# Designing a minibinder against RuvX

The target is RuvX from Mucilaginibacter, a protein annotated as a Holliday junction resolvase.

Target sequence: MTIFGISIGSSRTAVCILKDGVLLDEELHIHSFDAQWSEKKLRAIINTYKHYLHKYNVHAILVKIPPLRKHTNAITQLLKRIDTLAKEYDCQFDLITKSELKHVNNLRSTNEIIEFTRRLYPELNELFERGIDNDHRYYKKLYEAILSAHTYQEWQRFK

The site spans several helices, their connecting loops and a patch of strands, mixing hydrophobic side chains with many lysines and arginines. The binder has 64 residues, with an acidic loop between its first two helices and a third helix at the end.

Starting binder: SELEELLNRDDAKDNNDDDDDAEASPGEQREALELIRDISAGSSFRRLTYAIVKADRAKKKAAQ

In silico complex, binder last:
């Protein structure tokens, strides 16, 4: 089972591929989603997602969404396009909030999300050792994407 | 609705998103809510996550 995890924020999206319980560290990416939002940027992001769906024969797309008060038109357009892709590639498509992600995993904070995810996927510690993860605000979305995909995988395994 | 309750949960104390100044208009929020409802309709994953949140809240309430 291959899960494409996405975490959407107001200025960044983060993505990961979780393939049969293995986190593909070469496909951990953050894409700019800044105030200069445009149809051109949307198409570029969606083309990248389309590439991953095809390359990895993805079974499910799981998206961590921001709070409703942050759901600008740009985020709604992105979700609509992901929904279209999921239908095109016959993928399952589901959503999770940060609050749900914390509750399901018995976590109380964003820092606990990060710490728990690093314990589940020790390969992520290499990012910290090389200093790549210096901007913890920048990488929070990545940990959210990974834990969201992990949570969906555990639900699938034990349902 | 269950979905609306979850989306209205206040995460402000733990909100570390990189663009906290962006706010959606009421119209944008309504459109987003409709889309999220449509995507989530009939989702067994969503039903399970809500059940876990409800059970956790019930445990905390009983422990008070």

Every structure here is computed, and every binding outcome is a prediction from those structures rather than a measurement. Each candidate carries mutations in the binder and is compared with the baseline, the best design so far.

## The acidic loop and helix 2

The binder with threonine in place of Asp10 and glycine in place of Ser44 should bind more avidly than the starting design. Loop residue Asp10 has no steady partner, whereas threonine rests against the target's Pro67, a plausible use for its methyl group. Position 44, in helix 3, only grazes the target's Trp155 either way. Neither mutation is tested alone, and both enter the baseline.

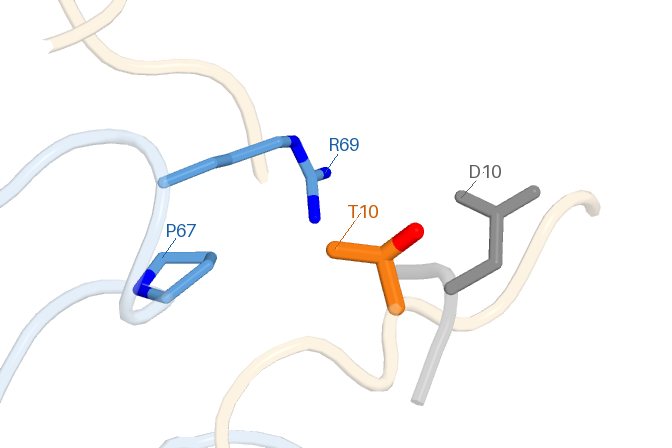
Threonine in place of Asp10 near the target's Pro67 and Arg69, with the old side chain gray, the new one orange and target residues blue. Each close-up shows one of several predicted models, with close polar atoms joined by dashes; some don't hold up in repeat predictions, and the text doesn't count them.

Glycine in place of Glu23, with methionine in place of Leu35, is a predicted loss for binding. Glycine gives up the loop's salt bridge and packing with the target's Arg69. In helix 2, methionine keeps leucine's contacts with the target's Leu79 and Lys80 and adds Thr76. A looser loop or a more flexible side chain could be responsible, and the baseline stays.

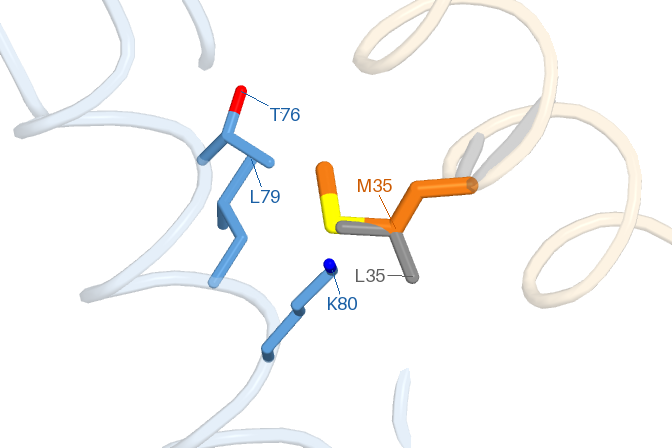
Methionine in place of Leu35, with the target's Thr76, Leu79 and Lys80.

Against the baseline, alanine in place of Asp21 with glycine in place of Ala41 likely ties on binding. Position 21 hydrogen-bonds to the target's Lys70 through its backbone, which alanine can do equally well. Loop position 41 has no steady contact before or after. Like every tie, this candidate is set aside.

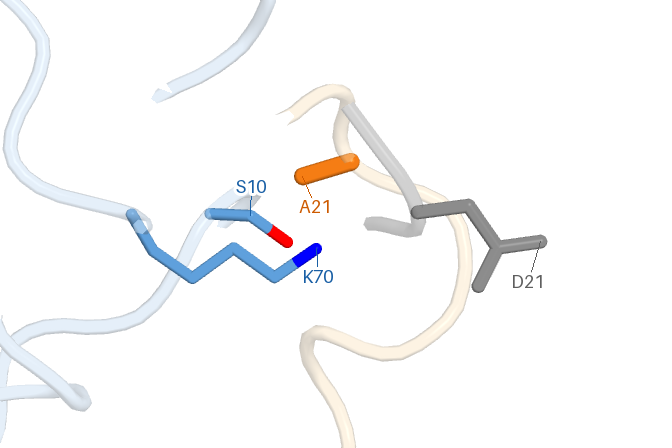
Alanine in place of Asp21, with the target's Ser10 and Lys70.

Aspartate in place of Glu28, valine in place of Ile36, tryptophan in place of Ile39 and glycine in place of Ser43 together shift predicted binding unfavorably. Aspartate preserves the contacts with the target's Thr72 and Asn73, but valine leaves its Leu95 for Leu68. Tryptophan keeps the target's Phe93 and Leu95 and reaches Leu79 and Asp83, while the binder's Leu35 loses Leu79, perhaps through crowding. Glycine, just beyond helix 2, forfeits a hydrogen bond to the target's Asp94. All are discarded.

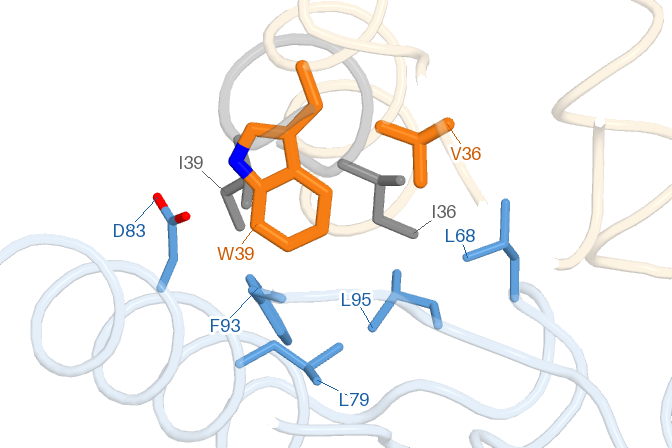
Tryptophan in place of Ile39 and valine in place of Ile36 near the target's Leu68, Leu79, Phe93 and Leu95, with the old binder laid onto the new pose.

The binder with aspartate in place of Arg9 and serine in place of Asp21 should bind about as avidly as the baseline. Aspartate keeps arginine's contact with the target's Ser99 and adds a hydrogen bond, while serine retains the backbone bond to its Lys70. Neither loop position seems to need its original charge.

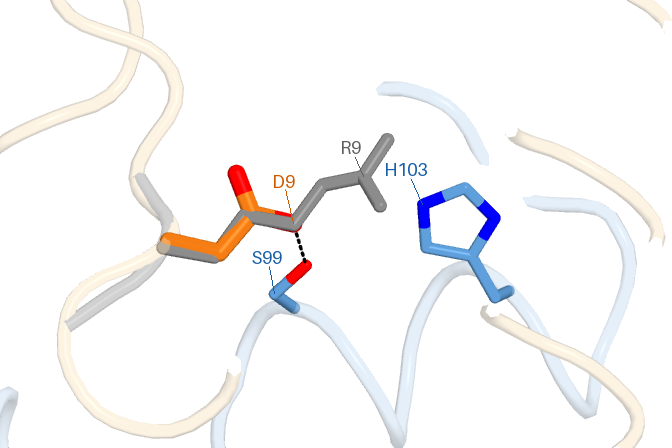
Aspartate in place of Arg9, with the target's Ser99 and His103.

Tyrosine in place of both Asp20 and Glu23 is predicted to be binding-neutral. Tyr20 preserves the contacts with the target's Ser10 and Lys70. Tyr23 trades the salt bridge for packing along the target's Arg69 and Lys70, so that bridge appears replaceable.

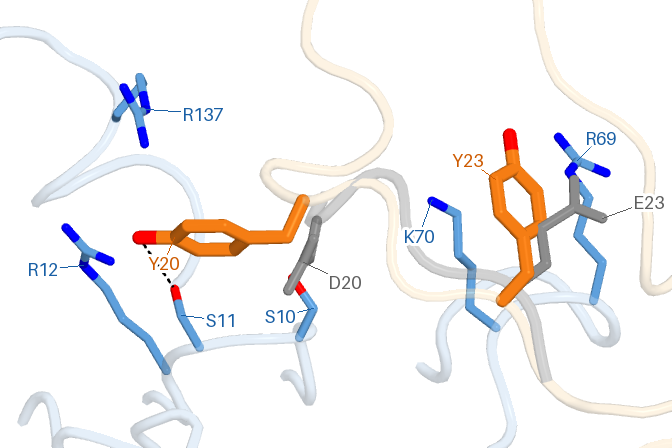
Tyrosine in place of Asp20 and Glu23, near the target's Ser10, Arg69 and Lys70.

## Helix 3 and the neighboring contacts

Against the baseline, tyrosine in place of Arg9 with arginine in place of Lys60 likely wins on binding. Tyrosine only brushes the target's Ser99 and His103. Late in helix 3, Lys60 hardly reaches the target's His103, but arginine lies against His103 and Arg108 and hydrogen-bonds to the Leu107 backbone. Its longer reach may outweigh the nearby positive charge. The binder's Asp11 also gains hydrogen bonds to the target's Ser99 and His103, so credit is uncertain. Both mutations carry forward.

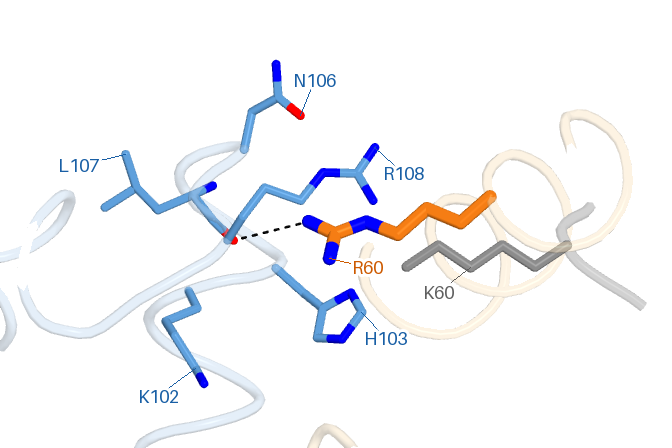
Arginine in place of Lys60, with the target's His103, Leu107 and Arg108.

Methionine in place of both Phe45 and Leu48 moves predicted binding in an unfavorable direction. Phe45, in helix 3, nestles among the target's Leu62, Asp94, Ile96, Thr151, Tyr152 and Trp155. Methionine loses Ile96 and may fill this largely hydrophobic pocket less well than a rigid ring. Position 48 still meets the target's Trp155, but the binder's Arg60 loses its contacts. The baseline stays.

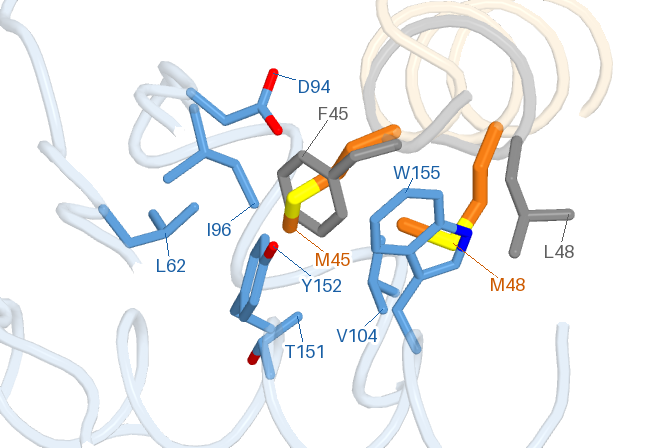
Methionine in place of Phe45 and Leu48, near the target's Leu62, Ile96, Tyr152 and Trp155.

## Along the target's loop from Leu68 to Thr72

The binder with asparagine in place of Leu6, valine in place of Glu23, serine in place of Ala32 and alanine in place of Lys59 should bind more avidly than the baseline. In helix 1, asparagine turns packing against the target's Glu100 into a hydrogen bond. In helix 2, serine adds a hydrogen bond to the target's His71 and touches Thr76. Both plausibly suit these polar partners. Val23 scarcely meets the target's Arg69, and position 59 has no steady contact either way. The whole set joins the baseline.

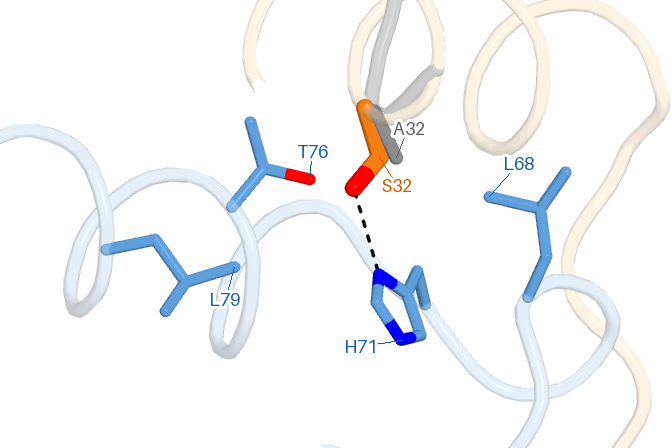
Serine in place of Ala32, with the target's His71 and Thr76.

Isoleucine in place of Val23, valine in place of Ala24, methionine in place of Glu31 and tyrosine in place of Arg57 make a large predicted loss. Ile23 packs against the target's Arg69, and Val24 keeps alanine's contacts, although the binder's Glu28 pulls away from the target's Thr72 and Asn73. Met31 abandons helix 2's salt bridge to the target's Lys80, and Tyr57 loses helix 3's hydrogen bond to its Ser99. These polar losses may add up, and the set is dropped.

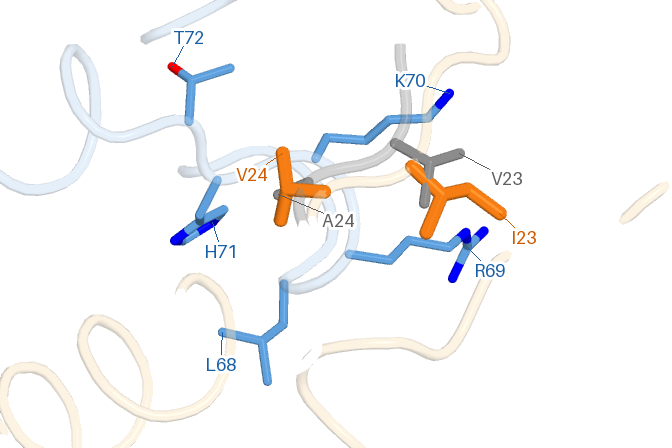
Valine in place of Ala24 and isoleucine in place of Val23, beside the target's Arg69, His71 and Thr72.

Compared with the baseline, threonine in place of Asn8 with methionine in place of Arg57 likely loses on binding. Asn8, in helix 1, hydrogen-bonds to the target's Leu68 backbone and to Arg69, whereas the shorter threonine merely touches Leu68. Methionine keeps the target's His103 but loses the bond to Ser99. Either loss could matter, and neither mutation is kept.

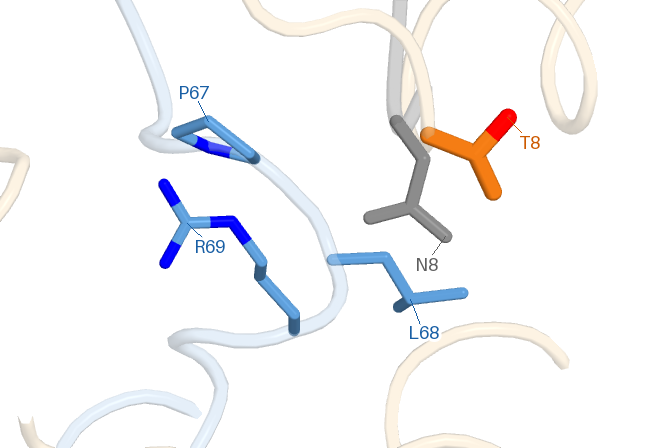
Threonine in place of Asn8, with the target's Pro67, Leu68 and Arg69.

## The hydrophobic face of helix 2

Leucine in place of Val23, with phenylalanine in place of Leu35, leaves predicted binding about where it was. Leucine improves on valine's glancing contact, lying along the target's Arg69 and Lys70. Phenylalanine retains the target's Leu79 and Lys80 and reaches Asp83. There seems to be room for a ring, though the added contact brings no evident benefit.

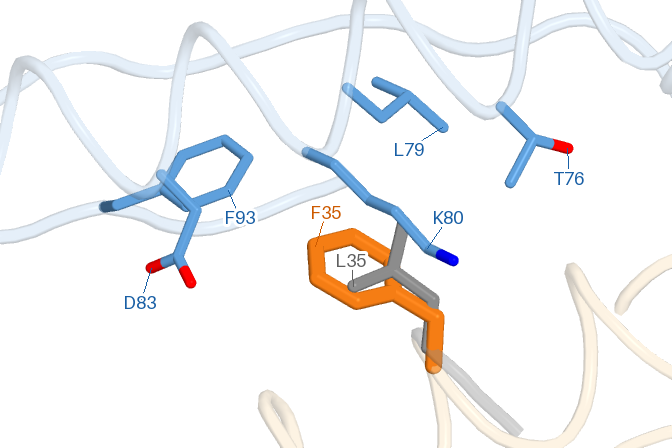
Phenylalanine in place of Leu35, with the target's Leu79, Lys80 and Asp83.

The binder with asparagine in place of Leu35 and glycine in place of Ile39 should bind far less avidly than the baseline. The original side chains cover the target's Leu79, Lys80, Phe93 and Leu95. The new complex cannot be placed reliably, so its contacts are unknown. Stripping this hydrophobic face is a plausible cause, and glycine may also weaken the helix. The baseline stays.

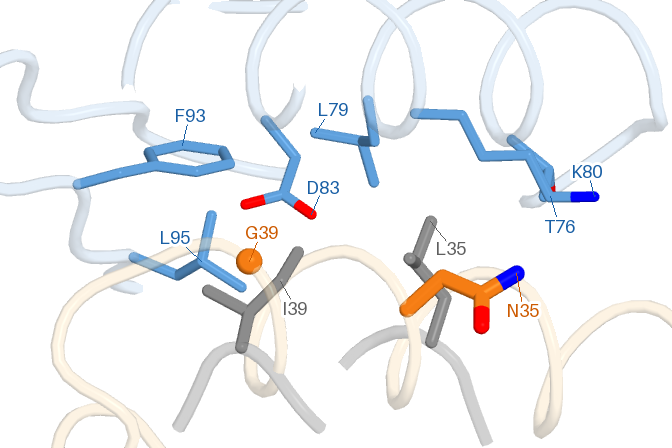
Glycine in place of Ile39 and asparagine in place of Leu35, laid onto the earlier pose near the target's Leu79, Phe93 and Leu95.

## The acidic loop and its flanking helices

Threonine in place of Asn16, with tyrosine in place of Gly44, is expected to be neutral for binding. Asn16 skims the target's Lys140, while threonine makes a backbone hydrogen bond to Lys98. Tyrosine packs against the target's Trp155, but the binder's Phe45 loses the target's Ile96 and Thr151, which may cancel the gains.

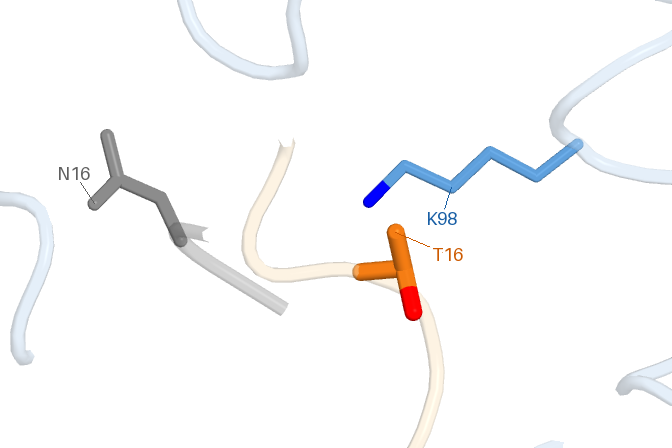
Threonine in place of Asn16 near the target's Lys98, with the old binder laid onto the new pose.

Glutamate in place of Asp17, threonine in place of Asp18, glycine in place of Gln29 and methionine in place of Leu33 likely tie with the baseline on binding. The longer Glu17 gains a salt bridge to the target's Lys102 and a backbone bond to Lys98, while Thr18 leaves its Arg137. In helix 2, glycine sheds packing against the target's Leu68 and Arg69, and methionine keeps Leu68. Gains and losses may balance.

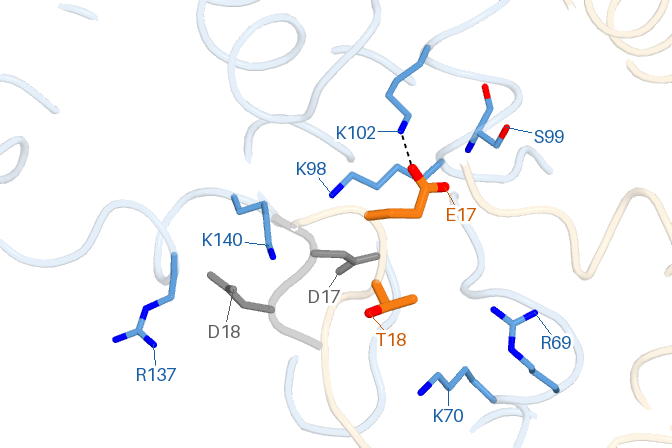
Glutamate in place of Asp17 and threonine in place of Asp18, near the target's Lys98, Lys102 and Arg137.

Proline in place of Glu4, with phenylalanine in place of Asp11, shifts predicted binding sharply for the worse. Glu4 has little contact, but proline may disrupt helix 1. Phenylalanine cannot reproduce Asp11's hydrogen bonds to the target's Ser99 and His103 or its salt bridge to Lys102. The pose moves, helix 1 loses its hydrogen bonds to the target's Leu68 and Glu100, and the pair is rejected.

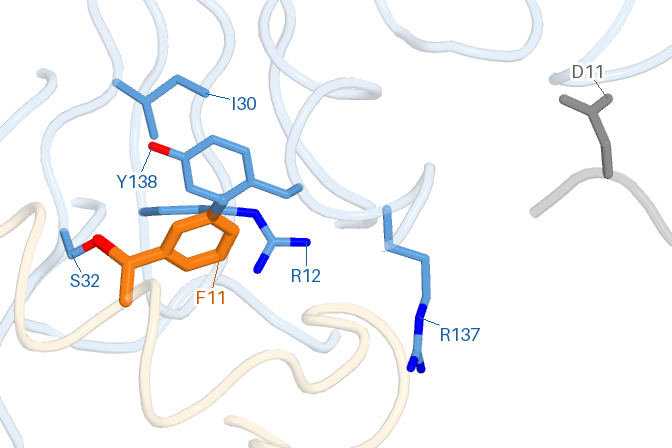
Phenylalanine in place of Asp11 near the target's Ser32, with the old binder laid onto the new pose.

The binder with glutamate in place of Asp18, valine in place of Ala24, glutamate in place of Arg46 and serine in place of Val53 should bind much less avidly than the baseline. Glu18 exchanges the target's Arg137 for salt bridges to Lys64 and Lys141, and Val24 keeps alanine's contacts. In helix 3, Glu46 loses arginine's salt bridge to the target's Glu100 and its bond to the Leu95 backbone, bringing negative charge near Asp94. Ser53 loses valine's packing against the target's Glu100 and His103. These helix losses may dominate, and the set is discarded.

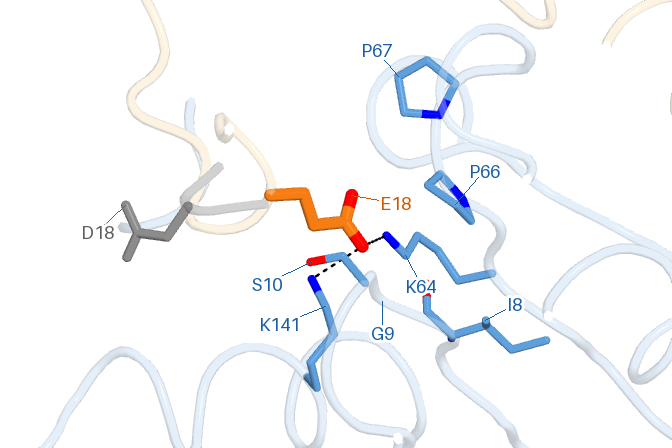
Glutamate in place of Asp18 near the target's Lys64 and Lys141, with the old binder laid onto the new pose.

## What this target asks of a binder

The best design carries Asn6, Tyr9, Thr10, Val23, Ser32, Gly44, Ala59 and Arg60. Its modelled interface is confident, and it is predicted to bind far better than the start.

Final binder: SELEENLNYTDAKDNNDDDDDAVASPGEQRESLELIRDISAGSGFRRLTYAIVKADRAARKAAQ

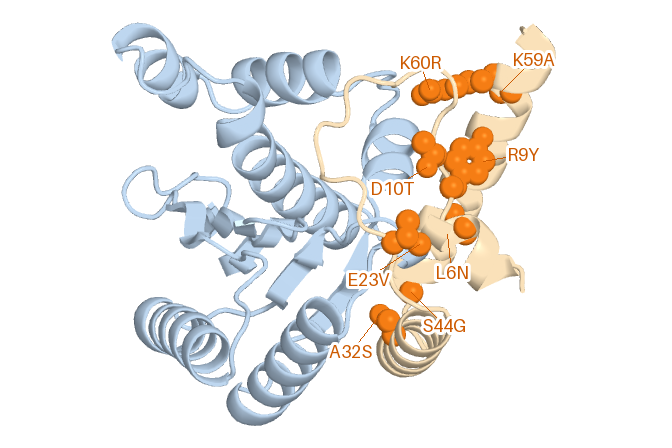
The final complex, with the target pale blue, the binder pale orange and side chains that differ from the start as orange spheres.

Because mutations come in groups, individual preferences remain inferences. The predictions favor a hydrophobic core of binder Leu35, Ile36 and Ile39 over the target's Leu79, Phe93 and Leu95, with Phe45 in the pocket beside its Tyr152 and Trp155, and Val53 against its His103.

Around that core, they favor matched polar groups: binder Asn8 at the target's Leu68 and Arg69, Asp11 at Lys102, Glu31 at Lys80, Arg46 at Glu100 and Arg57 at Ser99. The binder's Asn6, Ser32 and Arg60 add hydrogen bonds in the improved designs, while its loop positions 9, 20, 21 and 23 accept varied side chains.

The predictions argue against making the core small or polar, reversing the charge at binder position 46, putting proline in helix 1, or replacing well-paired polar residues with hydrophobic ones. Extra bulk is no sure route to better predicted binding.